Interviewer: The target is a Nocardia protein containing a bifunctional DNA primase/polymerase N-terminal domain. Its sequence, possibly just one domain, is: MDVATIWTTRWSPSVWTGAMRLMIELGRQVCALDMPSGIGGTIESAARSKGWTVPVFEYRPGQWLMFATPDRPVAESERRDLRQAGVTALDTGTLELPMPGVNSPYWHRHLHSVRPVPSRSQLVTLVLSETTDSRPE

The binder is a nanobody, numbered sequentially along its chain, that starts as: EVQLVESGGGVVQPGGSLRLSCAASGFNLDDYFMAWYRQAAGIERELIASIFFGVLLLYVDSVKGRFTISRDNSENTMYLQMNSLRAEDTGLYYCARGEGFFGPARYWGQGTLVTVSS

In silico complex, binder last:
């Protein structure tokens, strides 16, 4: 099963393909976090150590979209803390992206047929624990 | 100098189509988030579609499947193809150069009016 088929199977009908593009309707079955790749790399590594897979799309150098399963609304205080860390939750709209695949220059991590994708709240918790751990002086 | 000039607005019946254009000068469209916004009377401008360097397209739910954002780099021009127009699509449509998916836009065109009425 190719990577695009794993996407469309896992998140039907919110994800579909057409003409060399992957279409992702955010909000119901899948959502995204937009973040710097430095933060993203740390979060992806932590998620992998928990047995999760997190699809990662780099839409410009150093900026990643990480995908998760929505489970509850993001609280306004969480949105504020995420924004302070440079992270934005995307939970509406439809993305049109290049097809995922192991040779794609944009897709850095892929859905796995058996490893679970974390919930949005699990990803948000990881981001906040890794970026808002205070450290001042 | 950065300039954005919209054109292509007009009056159309429900179910009709229009194609808006945004001619850009002073920068290359590829290097920036570009977006279409619309403003209905009495409310704030709302983002409806955005594009970054030809591979990332975002549509808000109210327009998905009906509107298509695209660009022509040789003309340095962005387009919005609007199909299956509805009365609620009536408003002033702006192209803009922004900071991200939903971030504030810093440069705006003058707007082009779209009226959907029977």
């Amino acid at each position: 099963m190719d990577v695009a088929t794993i996407w469309t199977t896992r998140w039907s009908p919110s994800v579909w393909t057409g003409a060399m593009r992957l279409m992702i309707e955010l909000g119901r079955q899948v959502c995204a976090l937009d973040m710097p790749s430095g933060i993203g790399g740390t979060i992806e590594s932590a998620a992998r150590s928990k047995g999760w897979t997190v699809p990662v799309f780099e839409y410009r150098p150093g900026q990643w979209l990480m995908f998760a399963t929505p489970d509850r609304p993001v609280a306004e205080s969480e949105r504020r803390d995420l924004r302070q860390a440079g992270v934005t939750a995307l939970d509406t709209g439809t993305l049109e992206l290049p097809m995922p695949g192991v040779n794609s220059p944009y897709w850095h991590r892929h859905l796995h047929s058996v490893r679970p994708v974390p919930s949005r709240s699990q990803l948000v918790t990881l981001v906040l624990s890794e970026t808002t751990d205070s450290r001042p002086e | 100098e950065v300039q954005l000039v919209e054109s292509g607005g007009g009056v159309v019946q429900p179910g009709g189509s229009l194609r808006l254009s945004c001619a850009a000068s002073g920068f290359n469209l590829d290097d920036y988030f570009m977006a279409w916004y619309r403003q209905a009377a009495g409310i704030e401008r709302e983002l409806i579609a955005s594009i970054f360097f030809g591979v990332l397209l975002l549509y808000v739910d109210s327009v998905k499947g009906r509107f298509t954002i695209s660009r022509d780099n040789s003309e340095n021009t962005m387009y919005l193809q609007m199909n299956s127009l509805r009365a609620e699509d009536t408003g002033l449509y702006y192209c803009a150069r922004g900071e991200g998916f939903f971030g504030p836009a810093r440069y705006w065109g003058q707007g082009t009016l779209v009226t959907v009425s029977s």

Where does it sit?

Designer: On a site made mostly of strands. Its CDR2 loop forms backbone hydrogen bonds with target Thr94 and Glu96, while side chains from all three CDR loops gather around target Tyr59. None of these binders has been made or tested, so structures and outcomes alike are predictions.

Interviewer: Taking that design as the template, how would binding shift with Leu57Met and Phe101Gln?

Designer: It is predicted to weaken. In the template, binder Leu57 pairs backbones with target Glu96, and binder Phe101 rests against target Asp34, Tyr59, Leu65 and Leu90. Polar glutamine may suit that largely hydrophobic patch poorly, but the mutant has no reliable pose to show it.

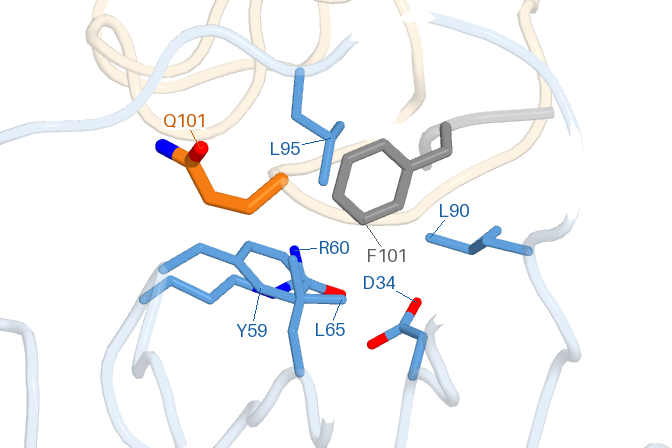
Phe101Gln is overlaid on the template's pose, with the old side chain gray, the new one orange, and target residues including Tyr59, Leu65 and Leu90 blue. Dashes in these pictures mark polar contacts in a single prediction; the discussion ignores those that don't recur across predictions.

Interviewer: If we swap in Phe33Arg and Phe101Val, does the binder hold on any differently?

Designer: Yes, its predicted hold loosens. Both binder phenylalanines touch target Tyr59 in the template, so losing the two rings plausibly costs packing. The mutant's placement is uncertain, and neither replacement can be blamed alone.

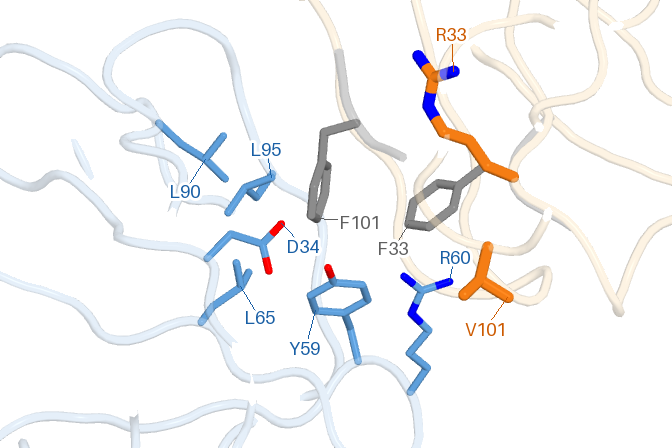
Phe33Arg and Phe101Val are overlaid on the template's pose near target Tyr59, Arg60 and Leu65.

Interviewer: Rank Leu58Tyr with Phe101His against the template. Which binds more strongly?

Designer: The template, by prediction. Binder Leu58 lies against target Gly93 and Leu95, where tyrosine may be too bulky, and histidine gives binder position 101 a smaller, more polar ring. These are inferences, since the mutant cannot be placed with confidence.

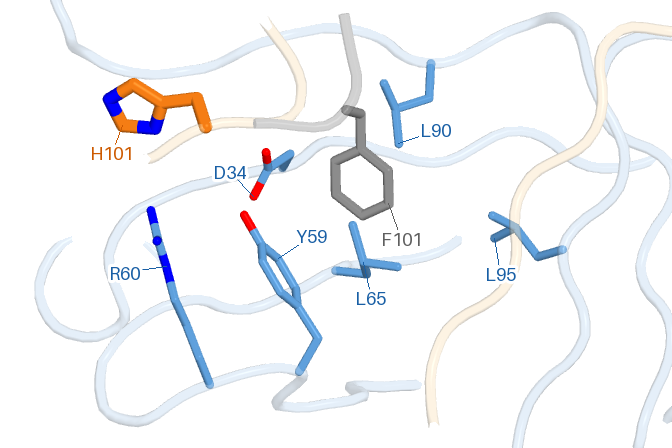
Phe101His is overlaid on the template's pose near target Asp34, Tyr59 and Leu90.

Interviewer: Do Phe52Tyr and Phe101Leu strengthen or weaken the complex?

Designer: Neither, as modelled, so the template stays. Binder Phe52 contacts target Tyr59 and Arg60. Tyrosine preserves its ring and leucine keeps binder position 101 hydrophobic, which may explain the tolerance, although the mutant's own contacts are unresolved.

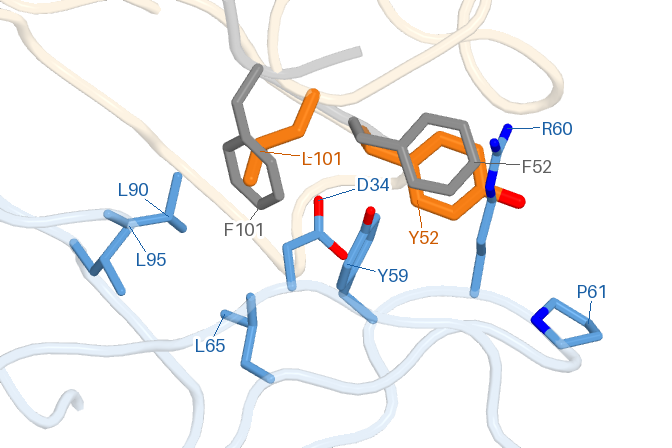
Phe52Tyr and Phe101Leu appear with target Tyr59, Arg60, Leu65 and Leu90.

Interviewer: How would binding shift if the binder took on Leu57Arg and Tyr59Phe?

Designer: It is predicted to strengthen, and this mutant becomes the template. Binder Arg57 keeps the backbone bond and packing with target Glu96 and adds a salt bridge to it, despite lying near the positive target Arg21. Binder Phe59 retains the backbone bond to target Thr94. The salt bridge is the likeliest gain, though the replacements come together.

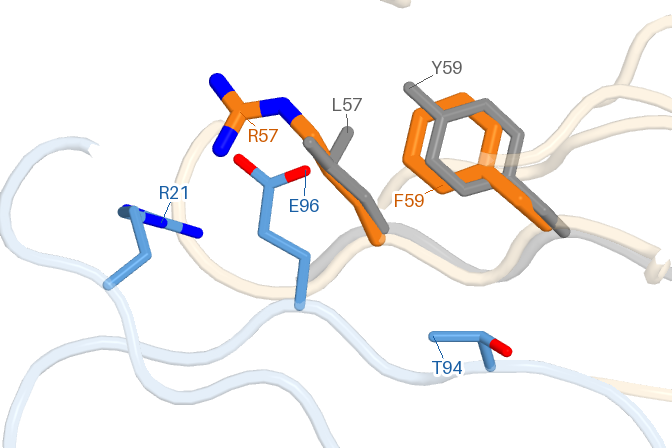
Leu57Arg and Tyr59Phe appear with target Arg21, Thr94 and Glu96.

Interviewer: Does the binder hold on differently with Leu58Ile and Phe59Tyr?

Designer: Yes, it is expected to hold less well. Binder Leu58 spans target Gly93, Thr94 and Leu95, whereas isoleucine, branching nearer the backbone, reaches only Leu95. The restored binder Tyr59 adds a hydrogen bond to target Glu96, apparently too little to compensate.

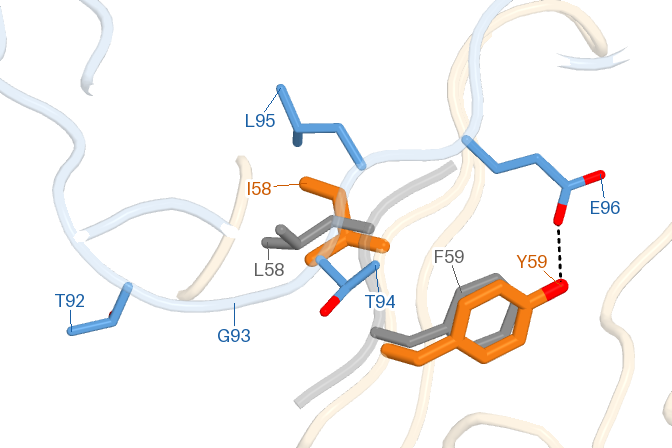
Leu58Ile and Phe59Tyr appear beside the target stretch from Thr92 to Glu96.

Interviewer: Which binds more strongly, the template or a mutant with Gly54Glu and Val55Ala?

Designer: The template is predicted to. Binder Gly54 only grazes target Arg21, while Glu54 makes a backbone hydrogen bond to it. Binder Ala55 keeps valine's bond to target Arg21 and its contact with Tyr106, and also meets target Pro98. These contacts don't explain the loss.

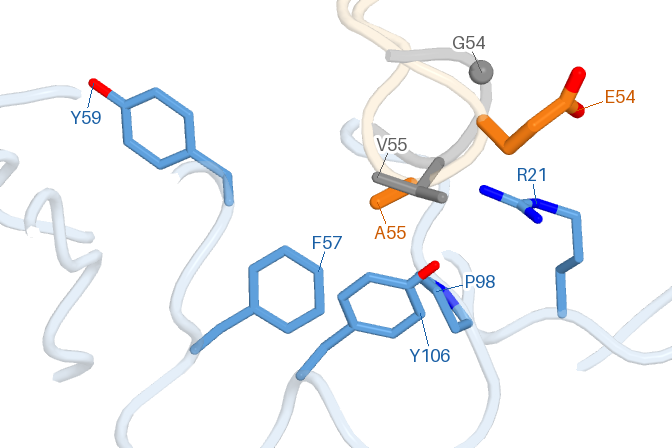
Gly54Glu and Val55Ala appear with target Arg21, Pro98 and Tyr106.

Interviewer: Do Phe59Tyr and Gly100Arg strengthen or weaken the complex?

Designer: They strengthen the modelled complex, and both enter the template. Binder Gly100 has no lasting contact, but arginine reaches out to hydrogen-bond with target Thr88. Binder position 59 keeps its backbone bond to target Thr94 with either ring. That points toward the arginine without isolating it.

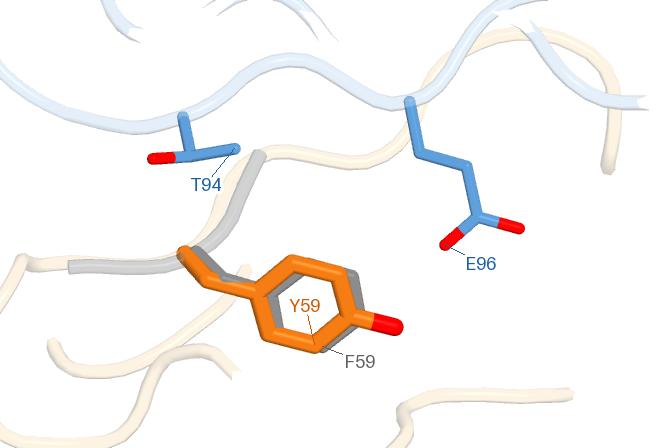
Phe59Tyr appears with target Thr94 and Glu96.

Interviewer: What would Val55Phe and Leu56Arg do to binding?

Designer: They are predicted to weaken it greatly. Binder Val55 fits against target Pro98 and Tyr106, and binder Leu56 nestles among target Tyr59, Leu65 and Leu97. No dependable pose emerges for the mutant, but a ring could crowd the first spot, and arginine would bring a charge into the hydrophobic second.

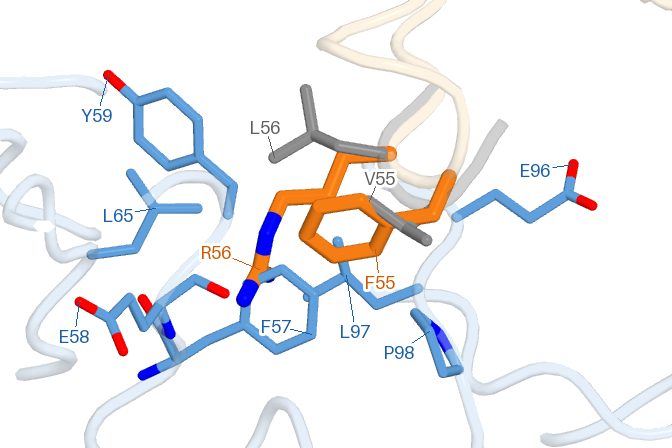
Val55Phe and Leu56Arg are overlaid on the template's pose near target Tyr59, Leu65, Leu97 and Pro98.

Interviewer: If we swap in Phe33Leu and Val55Met, does the hold change?

Designer: Yes, the computed hold weakens. Binder Leu33 scarcely reaches target Tyr59, which phenylalanine rests against. Binder Met55 keeps the backbone bond to target Arg21 but loses valine's packing with Pro98 and Tyr106. Both replacements are hydrophobic, so shape seems to matter too.

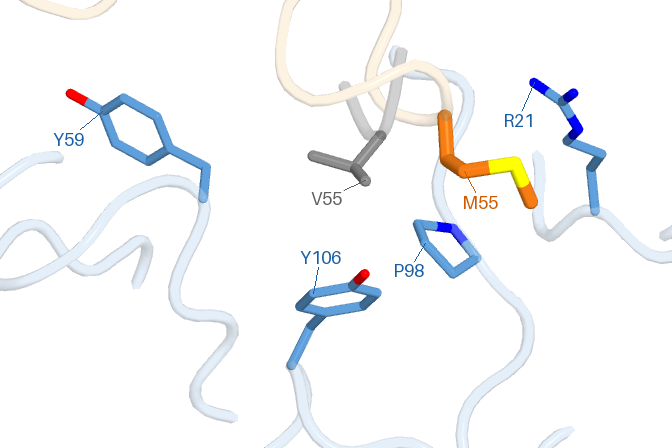
Val55Met appears with target Arg21, Tyr59, Pro98 and Tyr106.

Interviewer: How does Leu56Ile with Arg57Gly rank against the template?

Designer: The template is predicted to bind far more strongly. Glycine removes the side chain that forms the salt bridge to target Glu96 and may loosen the paired backbone. Isoleucine may fit target Tyr59, Leu65 and Leu97 less well than leucine. Where this mutant sits is unclear, so both ideas are tentative.

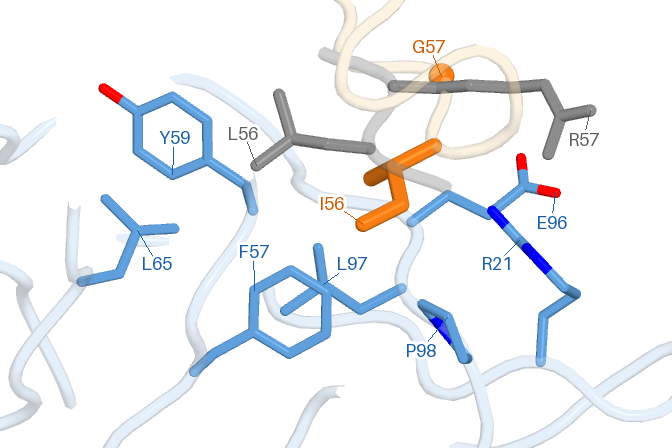
Leu56Ile and Arg57Gly are overlaid on the template's pose near target Tyr59, Glu96 and Leu97.

Interviewer: Is the complex stronger or weaker with Val55Gly and Arg57Leu?

Designer: Much weaker, by prediction. Glycine has no side chain to set against target Pro98 and Tyr106, and leucine offers no charge to target Glu96. The starting binder accommodates Leu57, so losing valine may be a substantial part of the cost, but there is no trustworthy pose to check.

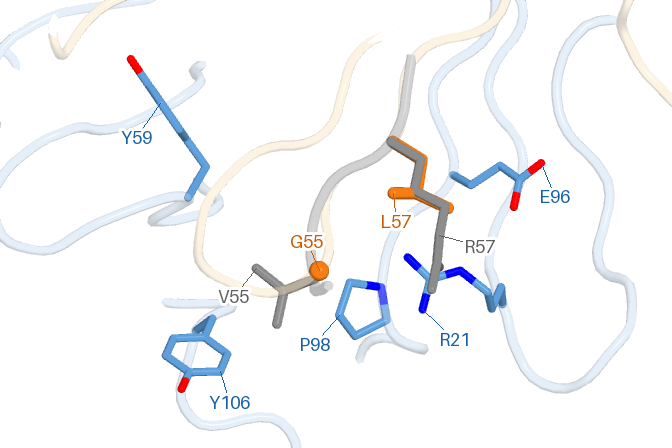
Val55Gly and Arg57Leu appear with target Glu96, Pro98 and Tyr106.

Interviewer: How would binding shift with Gly54Asn and Arg57Lys?

Designer: It is expected to strengthen, and both carry forward. Binder Lys57 keeps arginine's interactions with target Glu96 without the close approach to target Arg21, which may ease repulsion. Binder Asn54, like glycine, only brushes that arginine. Elsewhere, binder Arg100 gains a hydrogen bond to the backbone of target Gly86, and binder Phe102 meets target Thr88, so the gain may have several sources.

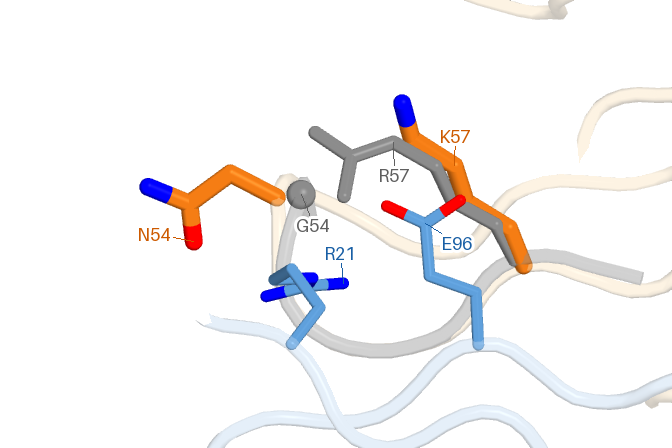
Gly54Asn and Arg57Lys appear with target Arg21 and Glu96.

Interviewer: With Asn54Asp and Lys57Tyr, does the binder hold on any differently?

Designer: Yes, its modelled grip weakens. Binder Tyr57 keeps the backbone pairing and lies against target Arg21 and Glu96, but the salt bridge is gone, plausibly the main cost. Binder Asp54 hardly engages target Arg21 despite its opposite charge. Binder Tyr59 gains contact with target Glu96, while binder Phe102 leaves target Thr88.

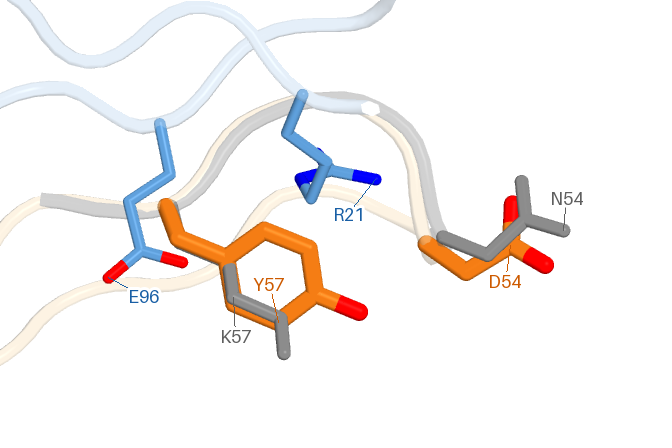
Asn54Asp and Lys57Tyr appear with target Arg21 and Glu96.

Interviewer: Rank Phe101Arg alone against the template. Which binds more strongly?

Designer: The mutant appears stronger in the prediction and becomes the template. Binder Phe101 by now touches target Leu90 and Leu95, whereas arginine lies against target Gln63. Its neighbors rearrange: binder Arg100 trades its bond to target Gly86 for packing and a backbone bond with target Arg60. Binder Phe102 leaves target Thr88, makes a backbone bond to Asp34, and covers target Asp34, Tyr59, Leu65 and Leu90, the patch originally occupied by binder Phe101. The benefit seems to come from reseating the loop while keeping a ring on that patch.

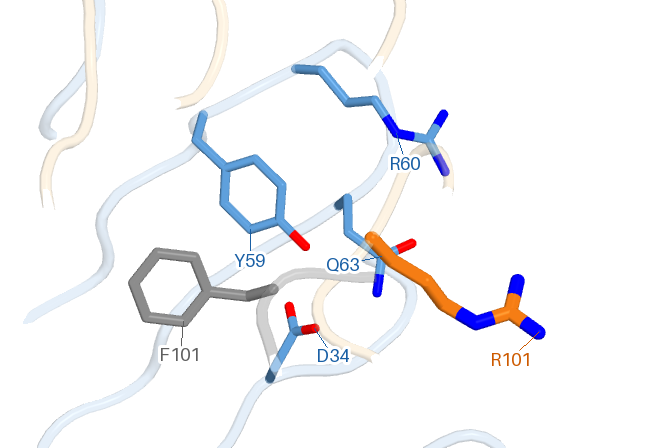
Phe101Arg appears with target Asp34, Tyr59, Arg60 and Gln63, with the old binder overlaid on the new pose.

Interviewer: Do Val55Asp and Phe102Ile strengthen or weaken the complex?

Designer: They weaken it sharply, as computed. Binder Asp55 gains a salt bridge to target Arg21 but gives up valine's packing with target Phe57, Tyr59, Pro98 and Tyr106. Binder Ile102 keeps none of phenylalanine's contacts, and binder Phe33 loses target Tyr59. New contacts from binder Phe53 to target Arg60 and Pro61, and from binder Asn54 to the backbone of target Glu58, apparently cannot make up for the lost packing.

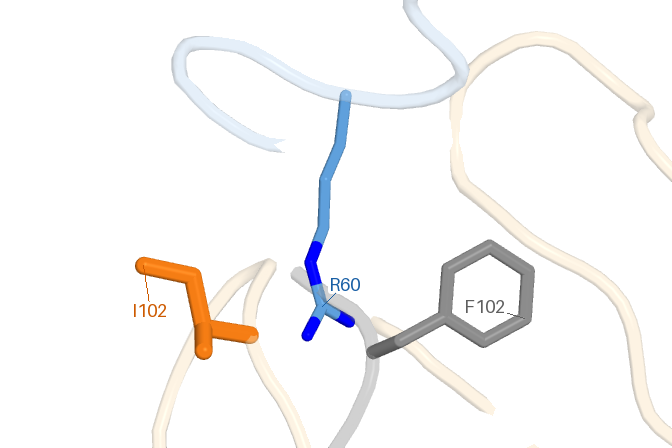
Phe102Ile appears with target Arg60, with the old binder overlaid on the new pose.

Interviewer: Which design comes out best overall?

Designer: The one carrying Gly54Asn, Leu57Lys, Gly100Arg and Phe101Arg. It is predicted to bind far better than the start, with a confidently modelled interface. Its sequence is: EVQLVESGGGVVQPGGSLRLSCAASGFNLDDYFMAWYRQAAGIERELIASIFFNVLKLYVDSVKGRFTISRDNSENTMYLQMNSLRAEDTGLYYCARGERRFGPARYWGQGTLVTVSS

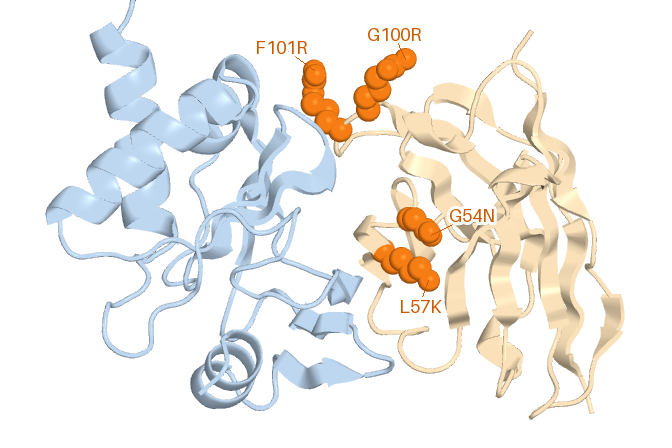
The whole final complex shows the target in pale blue and the binder in pale orange, with side chains that differ from the start as orange spheres.

Interviewer: So what does this target want from a binder?

Designer: The predictions favor a CDR2 whose positions 57 and 59 pair backbones with target Glu96 and Thr94. Binder position 57 does best with a positive side chain, lysine in the best design, although its salt bridge is absent from the final model. Position 59 accepts tyrosine or phenylalanine. Around these, binder Val55, Leu56 and Leu58 supply hydrophobic packing, binder Phe33 and Phe52 set rings against target Tyr59, and framework Lys64 forms a salt bridge with target Glu25.

In CDR3, they favor arginines at 100 and 101, beside target Arg60 and Gln63, with binder Phe102 covering the patch around target Leu65 and Leu90.

They disfavor resizing or charging binder Val55, replacing Leu56 or Leu58 even with isoleucine, removing the charge at 57, and losing the rings at 33 or 102. Those warnings all come from paired replacements, so each is less certain on its own.